The binder covered a surface of a bacterial DUF4304 domain-containing protein made largely of loops. An acidic and aromatic loop lay beside strands bearing histidines, flanked by a short acidic helix and by a loop with exposed phenylalanine and isoleucine side chains.

Target sequence: MLERVFQELRAIGMEPRIVDFPGFSISGQAIVLDIDVKHGRFKDKTVTLALSFQEDAYPEYPPHFVHFKSSISTPIATRHSTHDFEGENWSAYSLPPSDFWDGLKSSEKNMRTYYQRHLLRVLARL

The starting design, a 91-residue minibinder: MSEEERIARRRERRREAPPELRRAIWRHYDERLEGIPPDDIREFFRRFLDAADEQFERNGPPDGSRRDLDRREAALKRIVEEIVEEIRRER

Folding the sequences together gives this model.
Amino acid sequence: MLERVFQELRAIGMEPRIVDFPGFSISGQAIVLDIDVKHGRFKDKTVTLALSFQEDAYPEYPPHFVHFKSSISTPIATRHSTHDFEGENWSAYSLPPSDFWDGLKSSEKNMRTYYQRHLLRVLARL
Amino acid sequence: MSEEERIARRRERRREAPPELRRAIWRHYDERLEGIPPDDIREFFRRFLDAADEQFERNGPPDGSRRDLDRREAALKRIVEEIVEEIRRER
């Protein structure tokens, strides 16, 4: 499942990392991305985020948690929990794209769509 | 059952699940897991996914009726509550 996500992100020109991110899922793994933000408070900056997934859920279900470094203070959602990773504290947010993800054709349920239609909007609202 | 068979059945359950059911259950367990340590979130999903698979095996695919949807939602929410309570007692 994460290999598919990894390959889809590489195909759109990103540099994903599969990391050990204990908790949040049975595998204890997540995908870490650096994203250049185009709009909002972080415009023209790079934001590092992590995505964790419910086990064996993708692509039927989108990423479950979006994680940011806790130094990012944001009103976009209630912070679900915090944890330490690679020497920094991270905050987990449940930010499902449920409305639009449910309306996608199976061929559109991919990381290109998730990034373009959901993640960029999340980053604009930080 | 084999790992491959478990994965295949879980995928079938997810393909068959009405979006309304998925959203309701997702909202419910996210509310119940708020503030819970990451390792307990992992344990919740280990138990919840197994229990959801058992429900699917017992009940078969959703039949599309509101009565069936409501019954499945109630059963899955009860499973969420039972698992959260179990995890709390173990701490």

All structures and binding changes here were computed, and none was measured. Each design was made from the best one so far, called the reference, and compared with it. Mutated residues belong to the binder, and the partners they touched belong to the target.

The first design had serine in place of Glu34, a loop residue that grazed the target's Thr78, Arg79 and His80, and glycine in place of Arg42, which packed from helix 3 against Gly23, Ser25 and Ile26. Predicted binding was sharply reduced. No reliable pose emerged, and the two mutations could not be separated here.

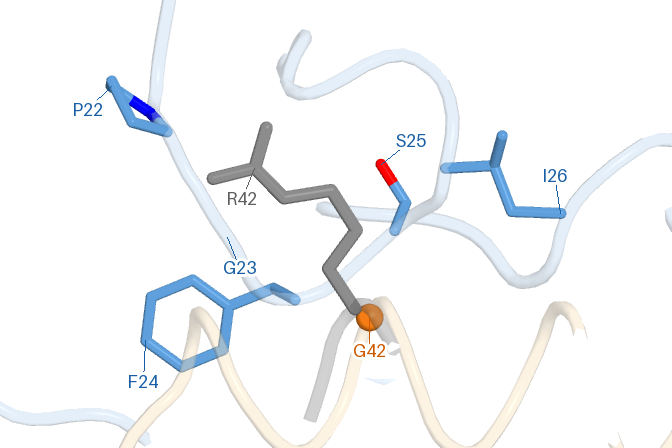
Glycine in place of Arg42, laid onto the reference pose near target Phe24 to Ile26, with the old side chain gray, the new one orange and target residues blue. Only one of the repeated predictions is pictured each time, with dashes for its possible hydrogen bonds; the description keeps to bonds found in a majority of the models.

Tyrosine went in place of Arg6, a helix 1 residue with no steady target contact. The design was predicted to bind much worse. It had no dependable pose, which the contacts did not explain.

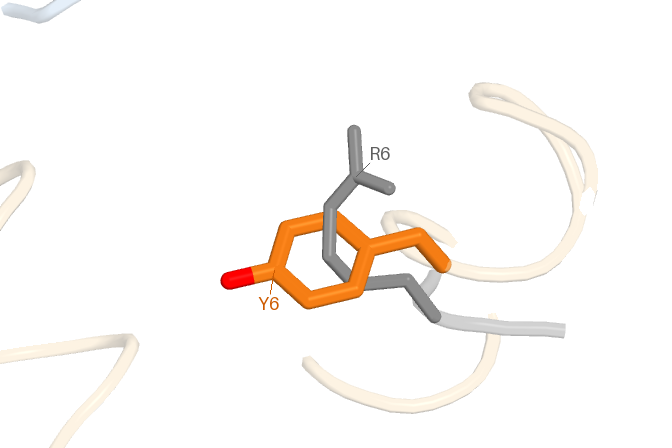
Tyrosine in place of Arg6, laid onto the reference pose, with no target residue close enough to draw.

Glycine in place of Arg42, which lay against the target's Gly23, Ser25 and Ile26, was then tested alone. Predicted affinity fell steeply. Again the binder found no convincing pose. Glycine leaves no side chain to cover this loop and may also have loosened helix 3.

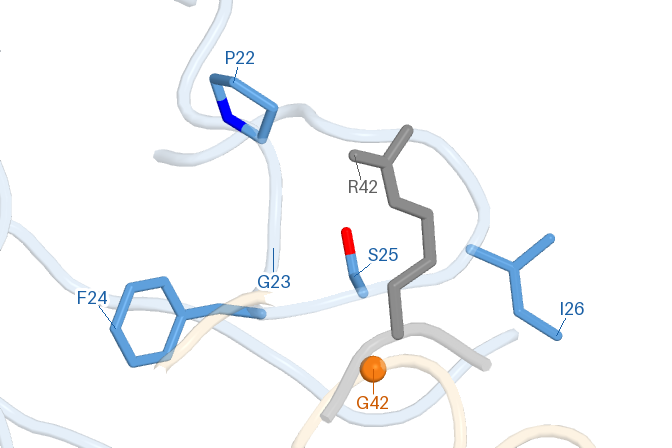
Glycine in place of Arg42, beside target Pro22 to Ile26.

Another design combined lysine in place of Glu34, which skimmed the target's Thr78 to His80, with methionine in place of Ile36, which brushed Ser81. The modelled interaction got stronger, and this became the reference. Lys34 packed on Thr78 and His80, while Met36 only grazed His80 and Ser81. The binder's Arg23 gained a salt bridge to Asp99, and its Asp30 a hydrogen bond to His80. Lysine's longer chain may have suited the histidine ring, though neither mutation was isolated.

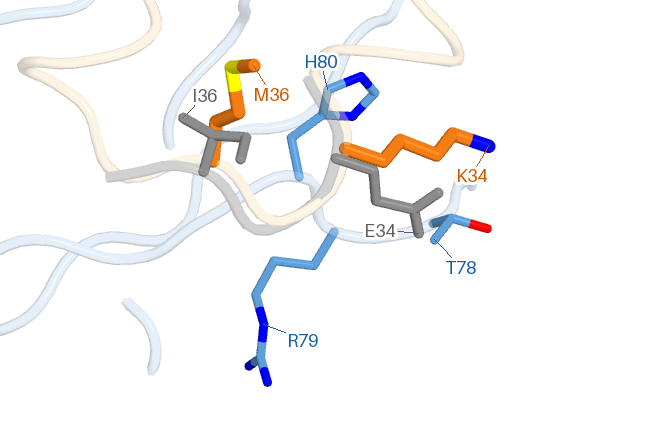
Lysine in place of Glu34 and methionine in place of Ile36, near target Thr78, Arg79 and His80.

Phenylalanine in place of Arg14 came with glutamate in place of Asp39. From helix 1, Arg14 had hydrogen-bonded to the target's Gln54 and the backbone of Glu55 and Asp56, and packed on Ala57 and Tyr61. Asp39 had barely reached Pro22 and Gly23. Predicted binding dropped greatly. With no trustworthy pose, the cause stayed unclear.

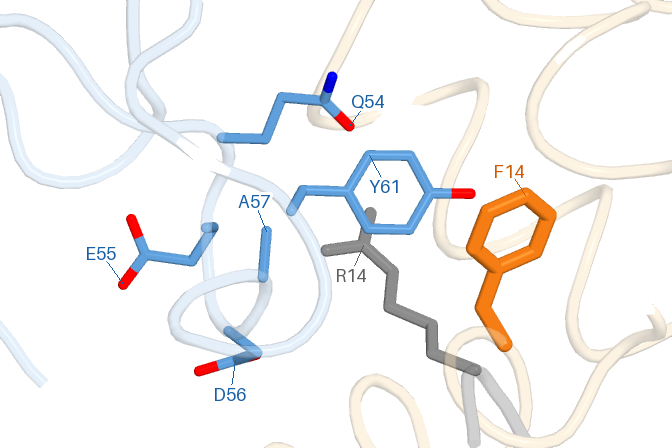
Phenylalanine in place of Arg14, laid onto the reference pose by target Gln54 to Ala57 and Tyr61.

Isoleucine in place of Arg14 altered the same site, where arginine bonded to the target's Gln54, Glu55 and Asp56. Predicted affinity rose, and the mutation was carried forward. Ile14 made none of those hydrogen bonds but packed on Ala57, Glu60 and Tyr61. A compact nonpolar group probably covered this patch well without the cost of stripping water from a charge.

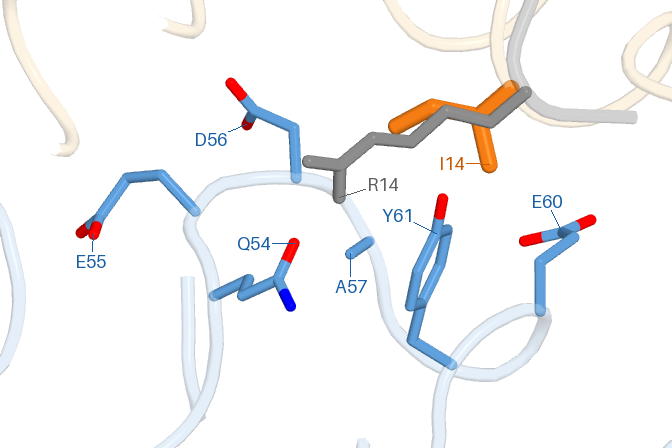
Isoleucine in place of Arg14, near target Ala57, Glu60 and Tyr61.

Asparagine was put in place of Leu49, a helix 3 residue lightly touching the target's Ile26 and Glu55. The modelled interaction became far weaker. Asn49 held no steady contact, and the binder's Arg10 lost its salt bridge to Asp56. Leucine may have supported the packing of the helices, a job poorly suited to a small polar group.

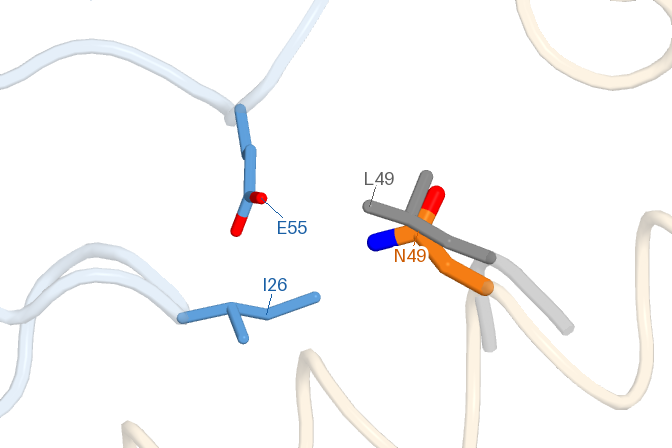
Asparagine in place of Leu49, near target Ile26 and Glu55.

Histidine in place of Arg11 was paired with glutamate in place of Lys34. Arg11 had formed a salt bridge with the target's Glu60 and hydrogen bonds to the backbone of Asp56 and Tyr58, while Lys34 had rested on His80. This design was predicted to bind worse. His11 kept the backbone bonds and packed on Ala57 and Glu60, but its salt bridge was gone, as was Arg10's. Glu34 shifted to Thr78. Both mutations made the binder less positive, which plausibly suited this acidic surface less well.

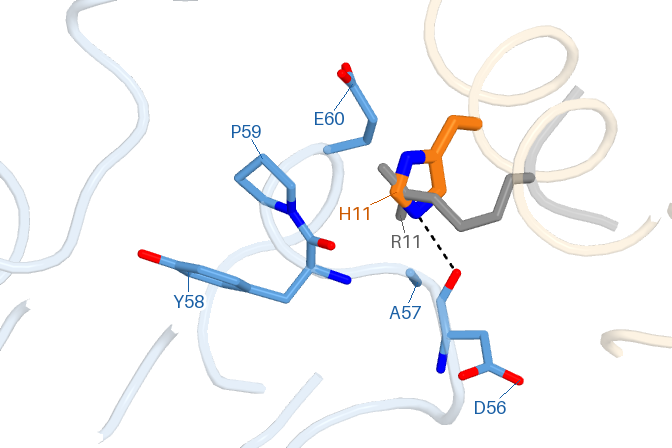
Histidine in place of Arg11, beside target Asp56 to Glu60.

Next came asparagine in place of Arg13, a helix 1 residue without a lasting target contact. Predicted binding was essentially unchanged, and the reference stood. Asn13 also stayed clear of the target. The salt bridge to Glu60 passed from the binder's Arg11 to Arg15, suggesting that neighboring arginines could share that role.

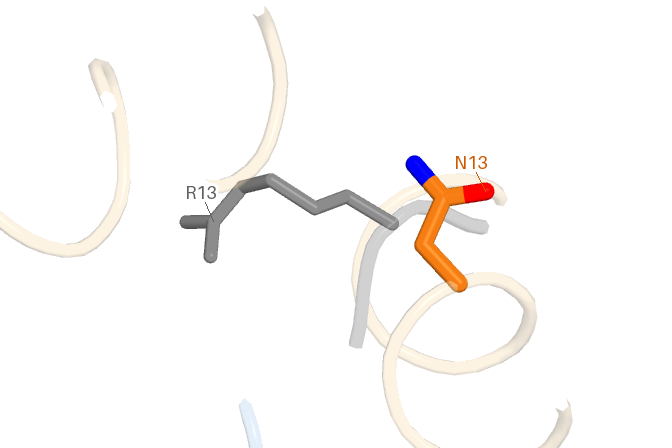
Asparagine in place of Arg13, with no target residue near enough to draw.

Valine in place of Arg11, the partner of the target's Asp56, Tyr58 and Glu60, accompanied histidine in place of Arg42, which covered Gly23, Ser25 and Ile26. Predicted affinity fell a long way. His42 still packed on the loop and bonded to the backbone of Ser25, but Val11 made no steady contact, and the binder's Ile7 and Arg10 lost Asp56. Helix 1 seemed to have loosened, although either mutation could have contributed.

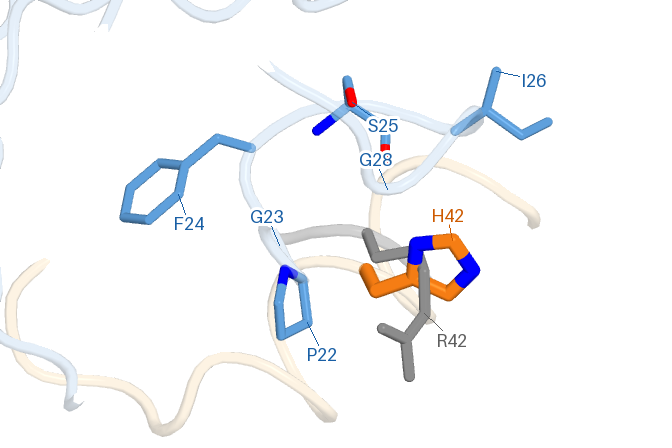
Histidine in place of Arg42, against target Gly23, Ser25 and Ile26.

Histidine in place of Pro38 was combined with phenylalanine in place of Arg42. Pro38 had packed on the target's Phe24 and His83 and shared a backbone hydrogen bond with Phe24, while Arg42 had lain along the same loop. The result was a much weaker modelled interaction. His38 bonded to His83 and the backbone of Pro22, and Phe42 packed on Gly23 and Ile26. The Phe24 backbone bond disappeared, as did the Asp56 contacts of Ile7 and Arg10, so the bulky rings may have shifted the whole binder.

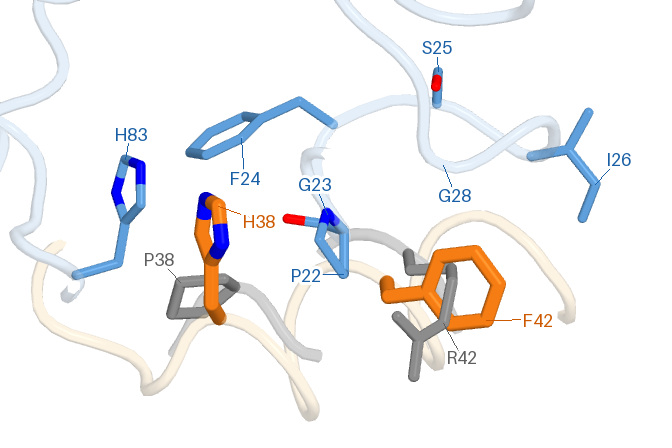
Histidine in place of Pro38 and phenylalanine in place of Arg42, near target Pro22 to Ile26 and His83.

Tyrosine in place of Arg6 was tried in the current reference, where the arginine just reached the target's Asp56. Predicted binding was greatly reduced. Tyr6 made no stable contact, and the binder's Arg11 lost its bonds to Asp56, Tyr58 and Glu60. Arg6 perhaps helped hold helix 1 near the acidic loop through its charge.

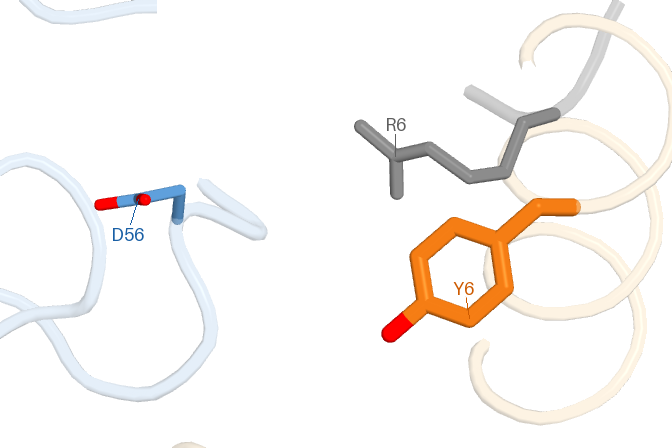
Tyrosine in place of Arg6, near target Asp56.

Two helix 3 mutations followed: valine in place of Asp39, which grazed the target's Gly23, and leucine in place of Phe45, which packed on Gln54 and His64. The design was predicted to bind better and became the reference. Val39 had no steady contact, but Leu45 packed on Phe24 and Ser25, and the binder's Leu49 settled onto Ile26. The smaller leucine may have let the helix nestle against this loop, though valine's share remained unknown.

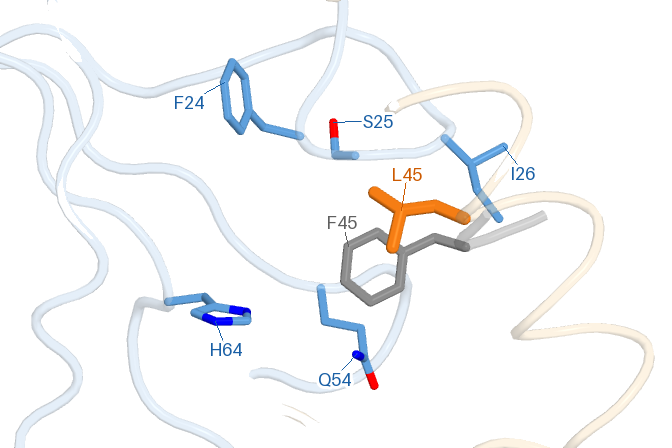
Leucine in place of Phe45, among target Phe24, Ser25, Ile26, Gln54 and His64.

Isoleucine was tested in place of Arg42, which now packed on the target's Ile26 and hydrogen-bonded to its backbone. Predicted affinity fell sharply. Ile42 touched Gly23, Ser25 and Ile26, but its side chain could not form that bond, and the binder's Leu45 lost Phe24 and Ser25. Nonpolar packing alone was apparently insufficient here.

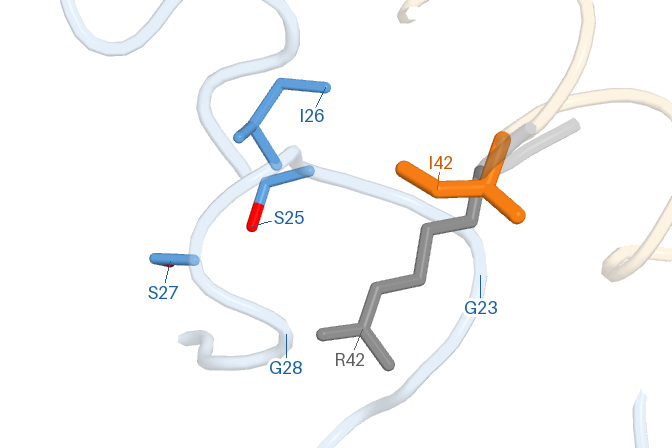
Isoleucine in place of Arg42, beside target Gly23, Ser25 and Ile26.

Leucine in place of Ile41, which lay on the target's Phe24, came with serine in place of Arg42, the partner of Ile26. The modelled interaction got much weaker. Leu41 kept Phe24 and reached His80, Ser42 bonded to the backbone of Gly23, and the binder's Leu45 lost Phe24. Serine was probably too short to cover Ile26, but the leucine may also have mattered.

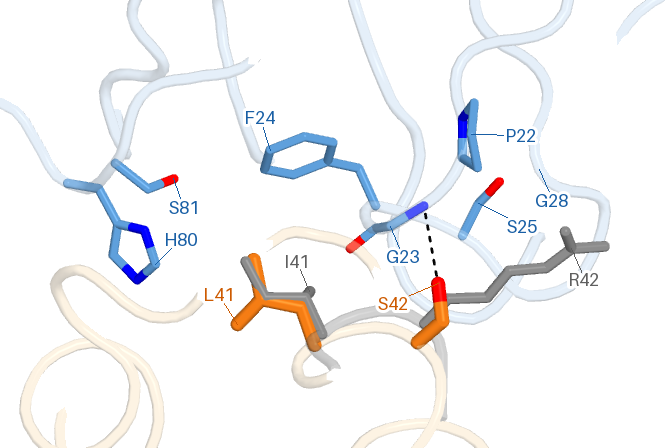
Leucine in place of Ile41 and serine in place of Arg42, near target Gly23, Phe24 and His80.

Glutamate in place of Lys34, which rested on the target's His80, was joined by phenylalanine in place of Leu49, which packed on Ile26 and Gln54. The pair was predicted to bind far worse. Both new residues kept the same partners, so the contacts did not account for the loss.

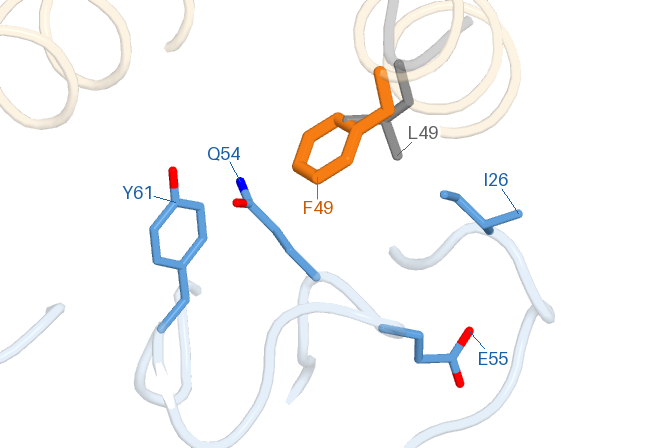
Phenylalanine in place of Leu49, near target Ile26 and Gln54.

Arginine in place of Ile14, which covered the target's Ala57, Glu60 and Tyr61, was combined with asparagine in place of Leu49, which sat on Ile26 and Gln54. Predicted binding was heavily reduced. Arg14 recovered its hydrogen bonds and Asn49 bonded to Gln54, but Asn49 left Ile26, and the binder's Leu45 lost Phe24 and Ser25. As in the earlier single mutations, polar groups seemed poor substitutes for nonpolar packing at these positions.

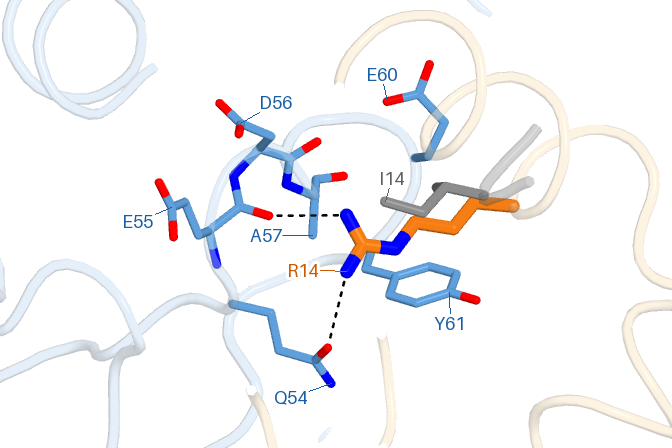
Arginine in place of Ile14, beside target Gln54 to Ala57, Glu60 and Tyr61.

The best design carried Ile14, Lys34, Met36, Val39 and Leu45. It was predicted to bind far better than the start, with a confidently modelled interface.

Final sequence: MSEEERIARRRERIREAPPELRRAIWRHYDERLKGMPPVDIREFLRRFLDAADEQFERNGPPDGSRRDLDRREAALKRIVEEIVEEIRRER

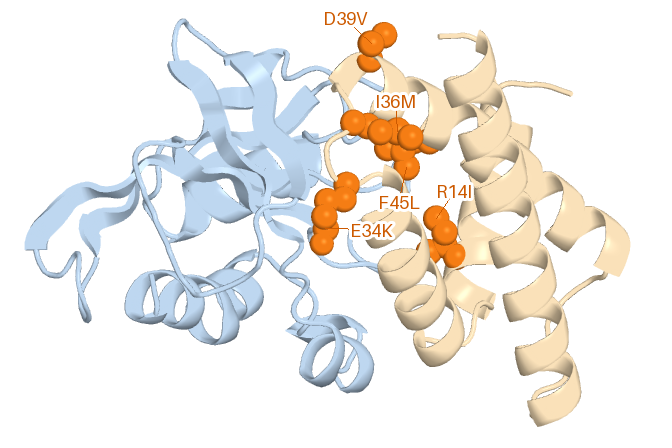
The final complex, with the target pale blue, the binder pale orange and side chains that differ from the start as orange spheres.

Overall, the predictions favored nonpolar packing bordered by positive charge. On helix 1, that meant the binder's Ile14 over the target's Ala57 and Tyr61, with Arg10 paired to Asp56 and Arg6 and Arg11 retained nearby. On helix 2, never mutated, the binder's Arg22 and Arg23 paired with Asp102, Trp26 packed on Tyr61, His64 and Pro96, and Asp30 hydrogen-bonded to His64 and Ser94. The binder's Lys34 and the backbone of Gly35 held the target's His80.

Against the target's Phe24 to Ile26, the predictions favored medium aliphatic side chains at binder positions 41, 45 and 49, with Pro38 nearby. Position 42 called for arginine, long enough to pack and also reach the backbone, and every design that replaced it was predicted to bind much worse. The predictions also disfavored tyrosine at 6 and asparagine at 49 and, less certainly because they came with other mutations, glutamate at 34 and aromatic rings at 14, 38 and 49.